Engineer: The target is a DUF4258 domain-containing protein from Actinomycetota, and the binder is a nanobody. Both are numbered sequentially along the chains given here.
Target sequence: MESEPIILDSAHRHGVTDAAMLHALRYPVRHFVQDDAMTMFIGPDETGILVEVGVIEWHGVIAIAHAMRPARSKYLR
Starting nanobody: QVQLVESGGGLVQAGGSLRLSCAASGSDSKIEAGGWYRQAPGKQRELVAAIINDVFLKYADSVKGRFTLSRDNAKNTVYLQMNSLKPEDTAVYYCNVFAGGYYWGQGTQVTVSS

Predicted starting complex, target first:
């Protein structure tokens, strides 16, 4: 049983709801690691819009540190 | 971008105390996760203490009960209170934070003499 990720204040900067972030993480269509060791997940929200969700791991704890809806096109290649 | 200022290191007698500070400044500089690492000469860098969003705290076994990690959101600062210091605590201590990105401090020397 996995605990839900901690959602950091930085994840809310662009107004993405917690539900959209969590849905995208449950059904990702792709992921990649960025230069600063954040893992970006691309997945749909509840309505099918692609969302980008940035995830960090901090000493065994998973946290969402970034989200944007819709996902930026530069991250879809 | 984010700038980190570390302070509080120095020379102290065994049994003494020091408080390390790591303050972040700059646009979008809120510390959301933080911690302290240390590296003694000839040894690998090791985690001392870590905190995320005031919800998660972790300490190395060697410092439990003697060191306390805390965060002051108003000052955007992470503190490491080090009590009952031992010569084995001698190392360069590095602050590491997530504040819209990952940042490392330059390191501050802590020297504990017998």
């Amino acid at each position: 049983m996995e605990s839900e990720p901690i959602i950091l204040d930085s994840a809310h900067r662009h107004g993405v709801t917690d539900a959209a972030m969590l849905h995208a993480l449950r059904y990702p269509v792709r992921h990649f690691v960025q230069d600063d060791a954040m893992t970006m997940f691309i997945g749909p929200d509840e309505t099918g819009i692609l969302v980008e969700v940035g995830v960090i791991e901090w000493h065994g704890v998973i946290a969402i540190a970034h989200a944007m809806r819709p996902a930026r096109s530069k991250y879809l290649r | 971008q984010v700038q980190l200022v570390e302070s509080g290191g120095g020379l102290v007698q065994a049994g003494g105390s020091l408080r390390l500070s790591c303050a972040a400044s700059g646009s979008d500089s809120k510390i959301e996760a933080g911690g302290w690492y240390r590296q003694a000469p000839g040894k690998q860098r090791e985690l001392v203490a870590a905190i995320i969003n005031d919800v998660f705290l972790k300490y190395a076994d060697s410092v439990k009960g003697r060191f306390t990690l805390s965060r002051d959101n108003a000052k955007n600062t992470v503190y490491l209170q080090m009590n009952s210091l031992k010569p084995e605590d001698t190392a360069v201590y590095y602050c590491n934070v997530f504040a819209g990105g990952y940042y490392w401090g330059q390191g501050t020397q802590v020297t504990v003499s017998s």
How does the starting design sit on the target?

Analyst: All three CDRs touch the target in the model. CDR1 is the polar side: Asp28 and Lys30 form salt bridges with target Arg13 and Asp9, and Glu32 hydrogen-bonds to Ser10 and to the backbone of Asp9 and Ser10. CDR2 and CDR3 are greasier. Ile52 packs against target Leu8 and Trp58, Phe56 against Val61, Phe98 against Leu8, Ile56 and Ala65, and Tyr102 against Ala37, Ile56 and Trp58. Framework Tyr37 and Leu47 lean on target His59. Everything here, poses and outcomes alike, is what a structure prediction model expects, and real binding may differ.

Engineer: This design is the template, then. First step: is p.Glu32Ser/p.Gly34Leu predicted to be deleterious to binding of the target?

Analyst: Yes, deleterious by prediction, so the template stays. Both positions are in CDR1. Glu32 loses its hydrogen bonds to target Asp9 and Ser10; as serine it only packs on Leu8. Gly34 gives up a backbone hydrogen bond to Trp58, and Leu34 hardly contacts that residue. A new bond from Asn53 to the backbone of Ile7 doesn't make up the difference. Serine is shorter and uncharged, which probably explains the lost polar contacts, though the two swaps can't be separated.

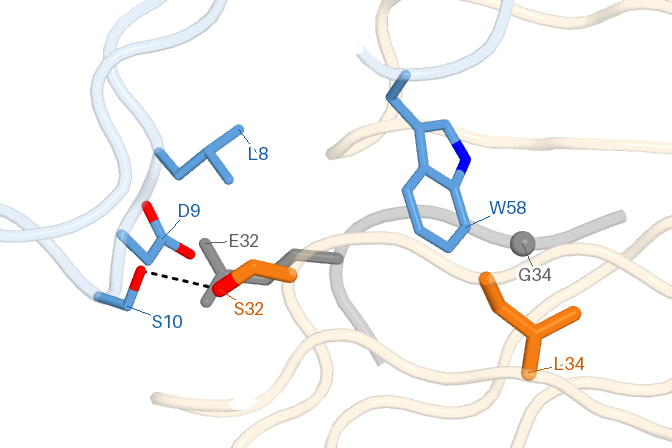
p.Glu32Ser/p.Gly34Leu with target Leu8, Asp9, Ser10 and Trp58; the old side chains are gray, the new ones orange and the target's residues blue. In every panel, a dashed line is a polar contact in that particular model; the text counts only contacts that most of the models share.

Engineer: Could p.Val55Tyr/p.Tyr102Asp weaken the predicted interaction with the target?

Analyst: Yes, it likely weakens it by a wide margin, and the template is unchanged. In the template, CDR2 Val55 packs on target Ile6, and CDR3 Tyr102 covers Ala37, Ile56 and Trp58. The variant has no reliable predicted pose, so its new contacts can't be read. A small, charged aspartate is a poor stand-in for an aromatic ring among nonpolar neighbors, which may be part of the problem.

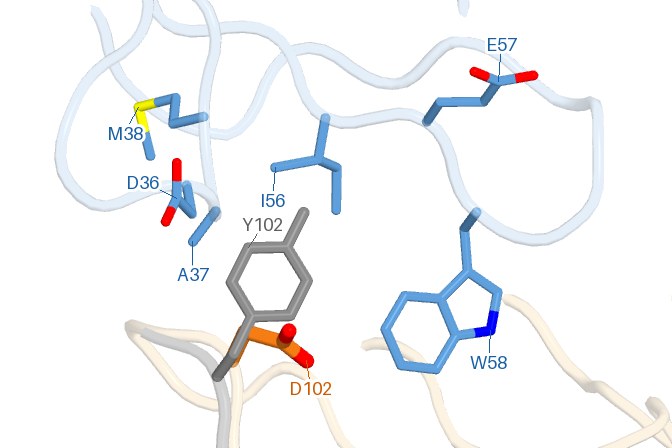
p.Tyr102Asp with target Asp36, Ala37, Met38, Ile56, Glu57 and Trp58.

Engineer: Describe how the p.Gly35Glu/p.Phe98Gly variant is expected to bind compared with the template.

Analyst: It is predicted to bind far more weakly, so the template holds. Gly35, at the end of CDR1, only grazes target Trp58. CDR3 Phe98 does more, packing on Leu8, Ile56 and Ala65. The model can't place this variant with confidence. Glycine has no side chain to fill the space Phe98 occupied, a likely contributor, but glutamate at 35 could be just as much to blame.

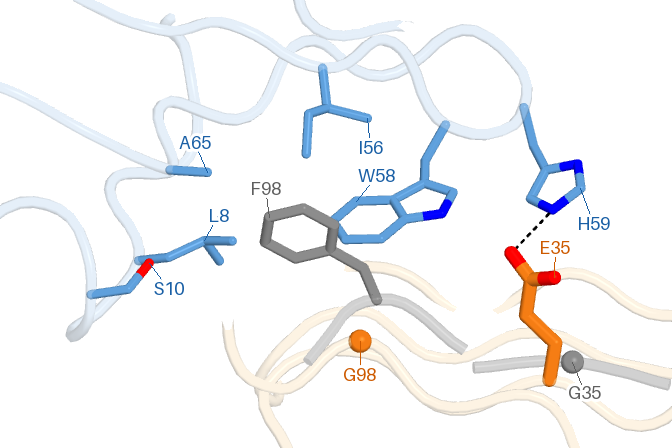
p.Phe98Gly and p.Gly35Glu with target Leu8, Ser10, Ile56, Trp58, His59 and Ala65.

Engineer: If p.Glu32Ile/p.Tyr102Arg went into the binder, would the modelled complex be more or less stable?

Analyst: Less stable, by prediction, and the template stays. Ile32 only brushes target Leu8 and Ser10, with none of Glu32's hydrogen bonds. Arg102 does find partners: it bonds to the backbone of Asp36 and Glu57 and packs on Asp36 and Trp58, but it leaves Ala37 and Ile56. Elsewhere, the Lys30 salt bridge with Asp9 and the Ile51 backbone bond to Trp58 disappear, while Ile52, Asn96 and Phe98 each gain a packing contact. One inference is that a nonpolar side chain at 32 can't replace glutamate's polar contacts.

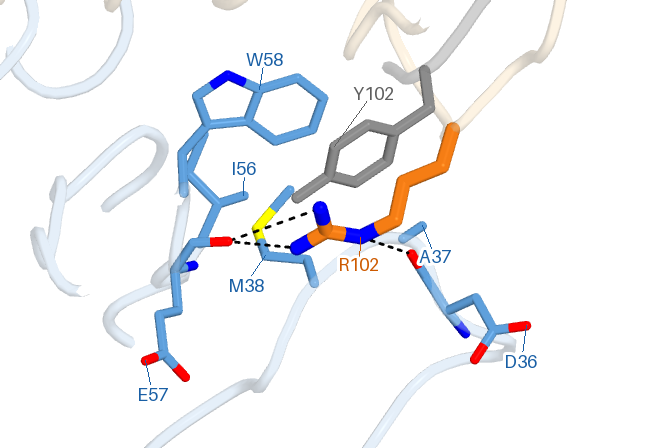
p.Tyr102Arg with target Asp36, Ala37, Met38, Ile56, Glu57 and Trp58.

Engineer: Tell me whether p.Phe98Leu/p.Gly101Glu should leave the binder binding better or worse than the template.

Analyst: Much worse, according to the predictions; the template carries on. Both swaps are in CDR3. Phe98 is the one with clear work to do, against target Leu8, Ile56 and Ala65, whereas Gly101 has no steady contact. The variant's pose is too uncertain to compare. Leucine is nonpolar too, but smaller and not aromatic, so it may fill this pocket less well. The added charge at 101 is an equally open suspect.

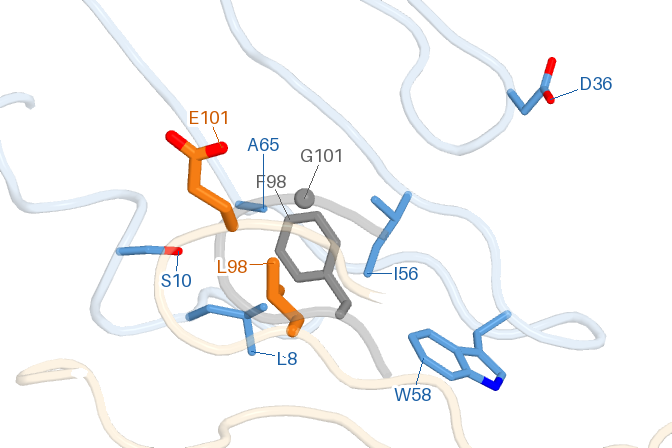
p.Phe98Leu/p.Gly101Glu with target Leu8, Ser10, Asp36, Ile56, Trp58 and Ala65.

Engineer: What's p.Ala33Ser/p.Tyr102His likely to do to binding?

Analyst: Likely diminish it, and strongly, so the template is kept. CDR1 Ala33 packs on target Trp58, and Tyr102 spans Ala37, Ile56 and Trp58. No trustworthy pose emerges for the variant. Histidine keeps a ring, but a smaller and more polar one, which may suit these nonpolar neighbors less. Serine at 33 also adds polarity beside Trp58, and the pair can't be untangled.

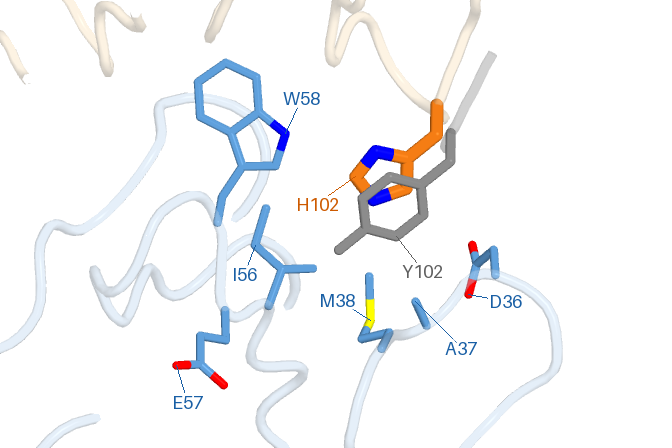
p.Tyr102His with target Asp36, Ala37, Met38, Ile56, Glu57 and Trp58.

Engineer: Is p.Glu32Met/p.Gly35Arg predicted to be deleterious to binding of the target?

Analyst: Yes, severely deleterious by prediction, and the template doesn't move. Glu32 again stands to lose its hydrogen bonds to target Asp9 and Ser10, since methionine is uncharged and can't form them in the same way. Gly35 has only a faint contact with Trp58, but arginine there is long and charged. The predicted pose is unreliable, so the share owed to each swap is unknown.

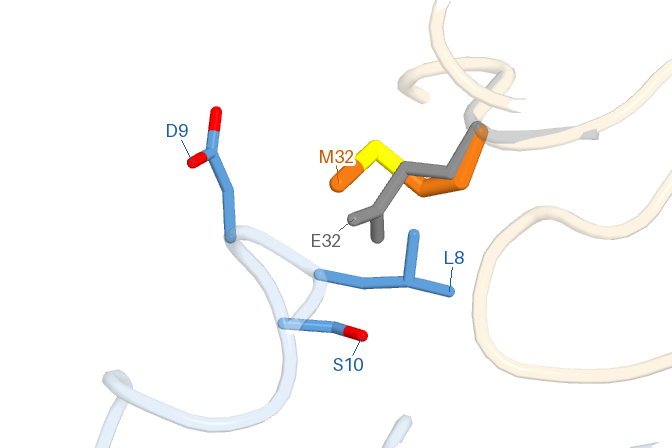
p.Glu32Met, laid onto the earlier design's pose, with target Leu8, Asp9 and Ser10.

Engineer: Could p.Asp28Trp/p.Phe98Leu weaken the predicted interaction?

Analyst: Yes, it likely weakens it greatly; the template remains. CDR1 Asp28 forms a salt bridge with target Arg13, and uncharged tryptophan can't. Phe98 packs on Leu8, Ile56 and Ala65, and leucine offers less surface there. Either loss could matter, but the variant lacks a dependable pose to show which does.

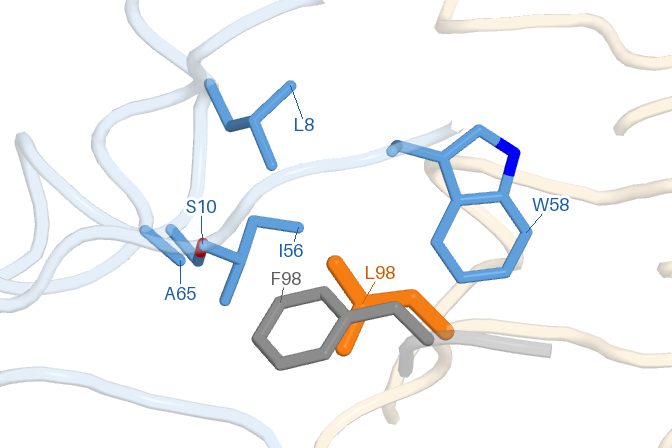
p.Phe98Leu with target Leu8, Ser10, Ile56, Trp58 and Ala65.

Engineer: Describe how the p.Gly34Tyr/p.Tyr102Arg variant should bind compared with the template.

Analyst: Far more weakly, in the model's view, so the template stands. Gly34 contacts target Trp58 through its backbone, and Tyr102 packs on Ala37, Ile56 and Trp58. The model gives no firm placement for the variant. A large tyrosine where glycine sat may crowd CDR1, while arginine at 102 puts a charge where an aromatic ring was.

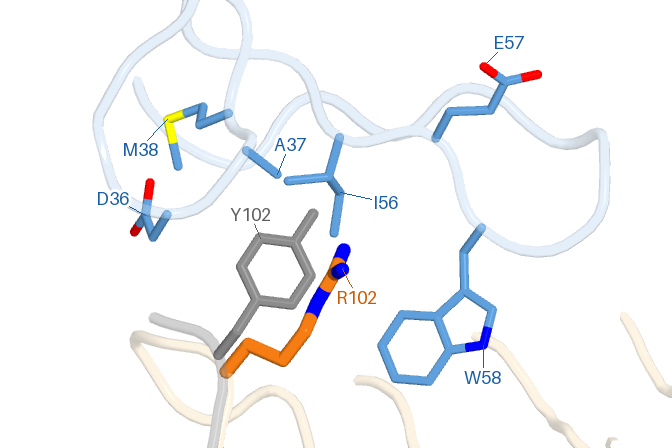
p.Tyr102Arg with target Asp36, Ala37, Met38, Ile56, Glu57 and Trp58.

Engineer: If p.Ile52Leu/p.Tyr102Phe went into the binder, would the modelled complex be more or less stable?

Analyst: More stable, by prediction, and this variant becomes the template. In CDR2, Leu52 keeps target Trp58, adds Ile6 and Val61, and lets go of Leu8. Phe102 holds the same three residues as Tyr102: Ala37, Ile56 and Trp58. Asn53 and Val55 lose their packing on Leu8 and Ile6, while Asp28 now packs on Arg13. Phenylalanine lacks tyrosine's hydroxyl, which made no listed hydrogen bond, so a less polar ring may simply fit these neighbors better. Credit belongs to the pair.

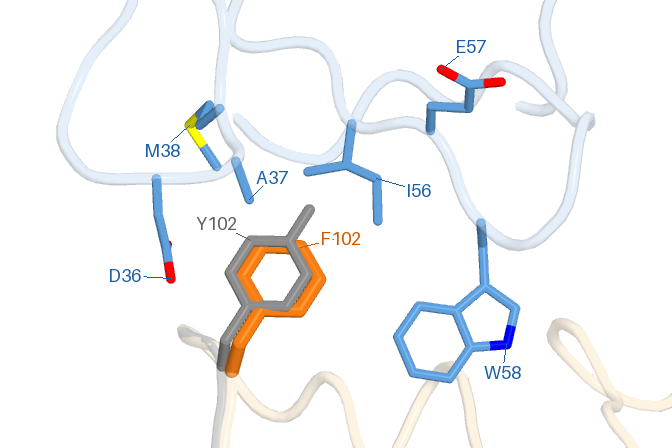
p.Tyr102Phe with target Asp36, Ala37, Met38, Ile56, Glu57 and Trp58.

Engineer: On the new template, tell me whether p.Ala50Glu/p.Leu57Asp should leave binding better or worse.

Analyst: Much worse, as predicted, so the template with Leu52 and Phe102 stays. Both swaps are in CDR2. Glu50 still packs on target His59, as Ala50 did, but Asp57 loses Leu57's packing on Trp58 and Val61. The backbone bonds from Gly34 and Ile51 to Trp58 also go, as does Leu47's contact with His59. A plausible reading is that two added negative charges sit badly in a largely nonpolar patch.

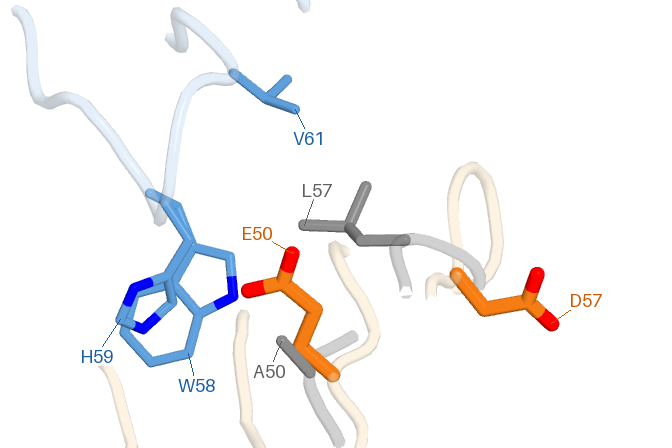
p.Ala50Glu/p.Leu57Asp with target Trp58, His59 and Val61.

Engineer: What's p.Phe56Trp/p.Phe98Trp likely to do to binding?

Analyst: Likely enhance it, and the variant becomes the template. In CDR2, Phe56 has no steady contact in the previous template; Trp56 packs on target Trp58, His59 and Val61. In CDR3, Trp98 keeps Met38, Ile56 and Ala65 but drops Leu8, which Asn53 picks up. Asn96 also reaches Trp58, while Gly34's backbone bond to Trp58 and Asp28's packing on Arg13 are lost. The larger aromatic surface, most visibly at 56, probably helps, though the swaps are untested apart.

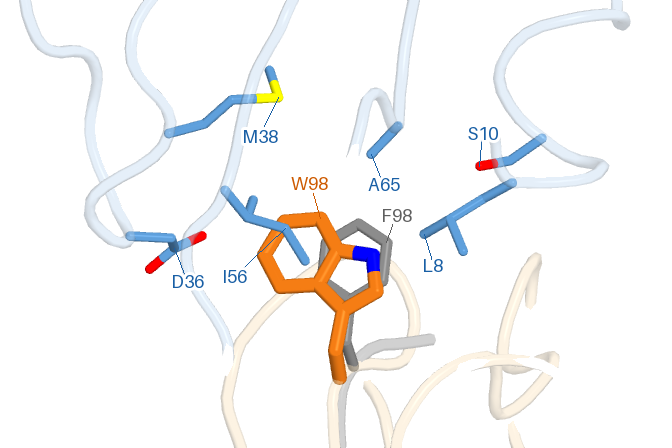
p.Phe98Trp with target Leu8, Ser10, Asp36, Met38, Ile56 and Ala65.

Engineer: Is p.Gly35Pro/p.Gly101Glu predicted to be deleterious to binding of the target?

Analyst: Yes, strongly deleterious by prediction; the template is unchanged. Neither glycine does much directly: Gly35 skims target Trp58 and Gly101 skims Asp36. The old contacts therefore don't explain the size of the drop, and the new pose is too doubtful to help. Proline is rigid and may disturb CDR1, while glutamate brings a negative charge near Asp36's own.

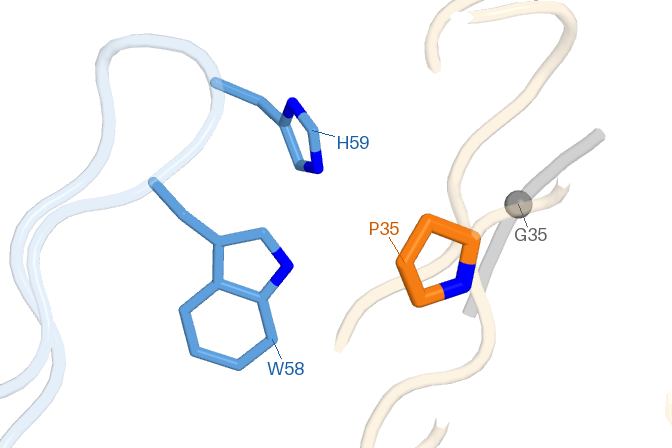
p.Gly35Pro with target Trp58 and His59.

Engineer: Could p.Glu32Gly/p.Phe102Leu weaken the predicted interaction?

Analyst: Yes, it likely weakens it a great deal, and the template holds. Gly32 barely reaches target Leu8 and loses every hydrogen bond to Asp9 and Ser10. Glu32 does sit near Asp9's like charge, yet removing it brings no predicted benefit here. Leu102 keeps Trp58 but loses Ile56. Arg71 gains a salt bridge with Asp9 as Lys30 loses its own, and Trp56 and Asn96 come off Trp58. Having no side chain at 32 and no ring at 102 probably both cost something.

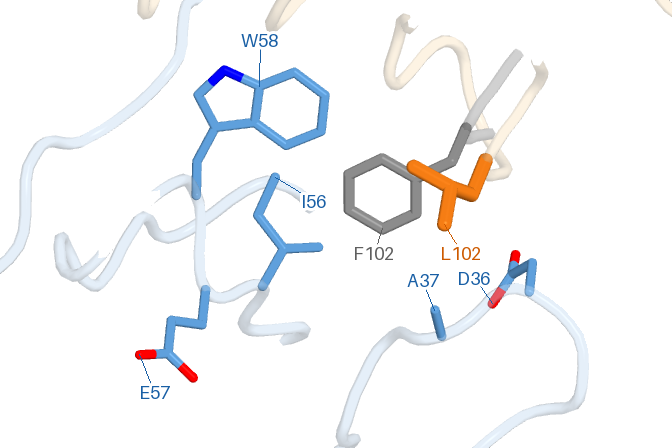
p.Phe102Leu with target Asp36, Ala37, Ile56, Glu57 and Trp58.

Engineer: Describe how the p.Leu52Phe/p.Phe102His variant should bind compared with the template.

Analyst: Far more weakly, by prediction, so the template stays. Phe52 keeps all of Leu52's contacts, with target Ile6, Trp58, Val61 and Ala63, and even adds Leu8. His102 retains Trp58 but loses Ile56. The contacts at 52 don't account for the drop; histidine's greater polarity at 102 may, though a bulkier ring at 52 can't be cleared.

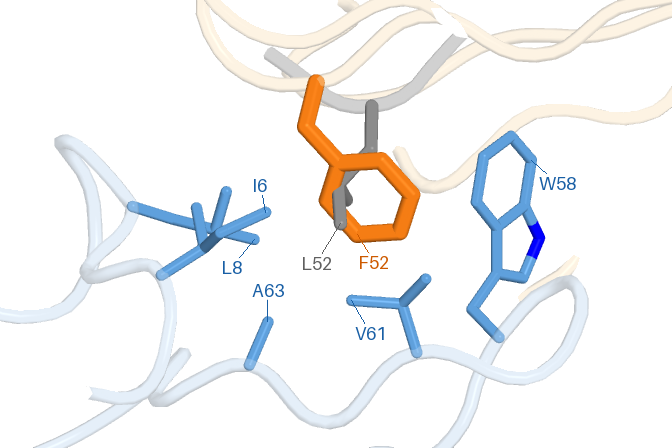
p.Leu52Phe with target Ile6, Leu8, Trp58, Val61 and Ala63.

Engineer: If p.Ser29Asp/p.Asn53Ala went into the binder, would the modelled complex be more or less stable?

Analyst: More stable, by prediction, and it becomes the template. CDR1 Ser29 has no steady contact, whereas Asp29 forms a salt bridge with target Arg13, a natural pairing of opposite charges. In CDR2, Ala53 nearly loses Asn53's packing on Leu8, and Lys30's salt bridge with Asp9 goes too. The new salt bridge is the likeliest source of the gain, but alanine's part isn't isolated.

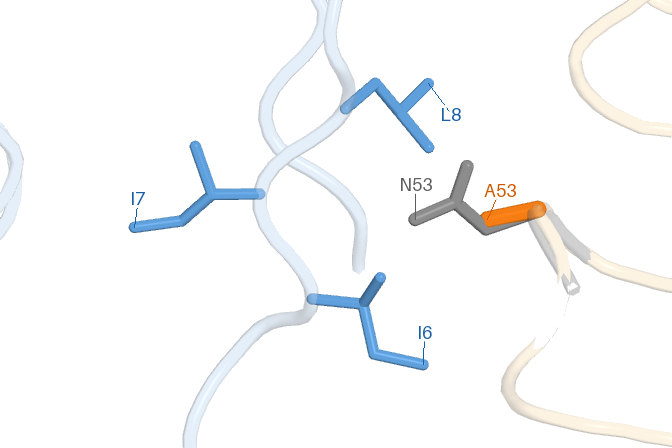
p.Asn53Ala with target Ile6, Ile7 and Leu8.

Engineer: Tell me whether p.Glu32Asp/p.Trp98Phe should leave binding better or worse than the template.

Analyst: Much worse, according to the predictions, so the template is kept. Asp32 still packs on target Leu8 and bonds to Ser10, but loses the bonds to the backbone of Asp9 and Ser10. Phe98 keeps Ile56 and Ala65 and loses Met38, and Leu52 comes away from Ile6. Aspartate has glutamate's charge on a shorter side chain, so reach probably matters at 32. Phenylalanine's smaller surface at 98 may add to the loss.

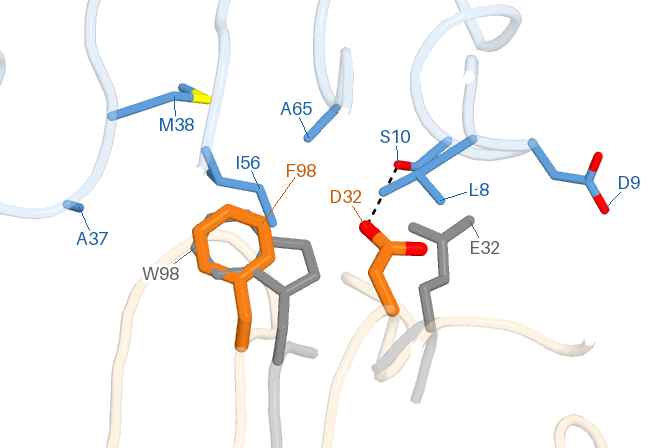
p.Trp98Phe and p.Glu32Asp with target Leu8, Asp9, Ser10, Ala37, Met38, Ile56 and Ala65.

Engineer: Which design stands at the end?

Analyst: The best is the template from the p.Ser29Asp/p.Asn53Ala step, which also carries Leu52, Phe102, Trp56 and Trp98. It is predicted to bind far better than the starting design, with a confident modelled interface.
Final nanobody: QVQLVESGGGLVQAGGSLRLSCAASGSDDKIEAGGWYRQAPGKQRELVAAILADVWLKYADSVKGRFTLSRDNAKNTVYLQMNSLKPEDTAVYYCNVWAGGFYWGQGTQVTVSS

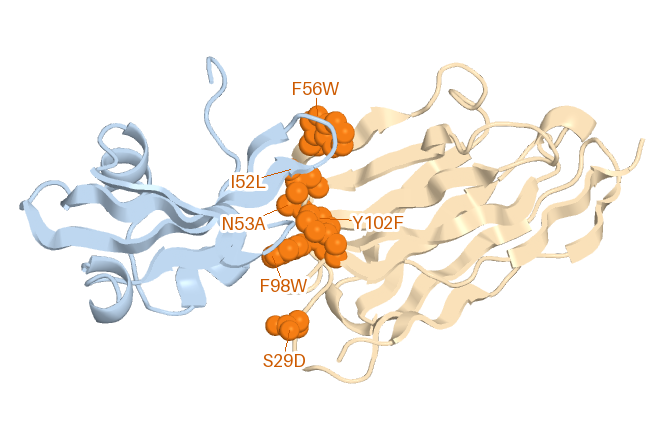
The whole final complex, with the target pale blue, the binder pale orange and the side chains that differ from the start as orange spheres.

Engineer: So what does this target want from a binder?

Analyst: The predictions favor a greasy, aromatic center with a polar edge. At 102, they favor a nonpolar aromatic ring against target Ala37, Ile56 and Trp58: phenylalanine is in the best design, and every variant with aspartate, arginine, histidine or leucine there fares worse. At 98, a large aromatic is favored beside Met38, Ile56 and Ala65; glycine and leucine appear only in losing pairs. Trp56 and Leu52 extend the nonpolar contact over Trp58 and Val61.

At the edge, Glu32 looks hard to replace. Serine, isoleucine, methionine, glycine and even aspartate all come with weaker predicted binding, which points to both its polarity and its length. An acid at 29 suits target Arg13.

What to avoid, on these predictions, is charge at 57 or 102, and bulk or rigidity at the CDR1 glycines 34 and 35. Glutamate at 101 also looks risky. Since every step pairs two swaps, these are leanings about positions, not proof for any single residue.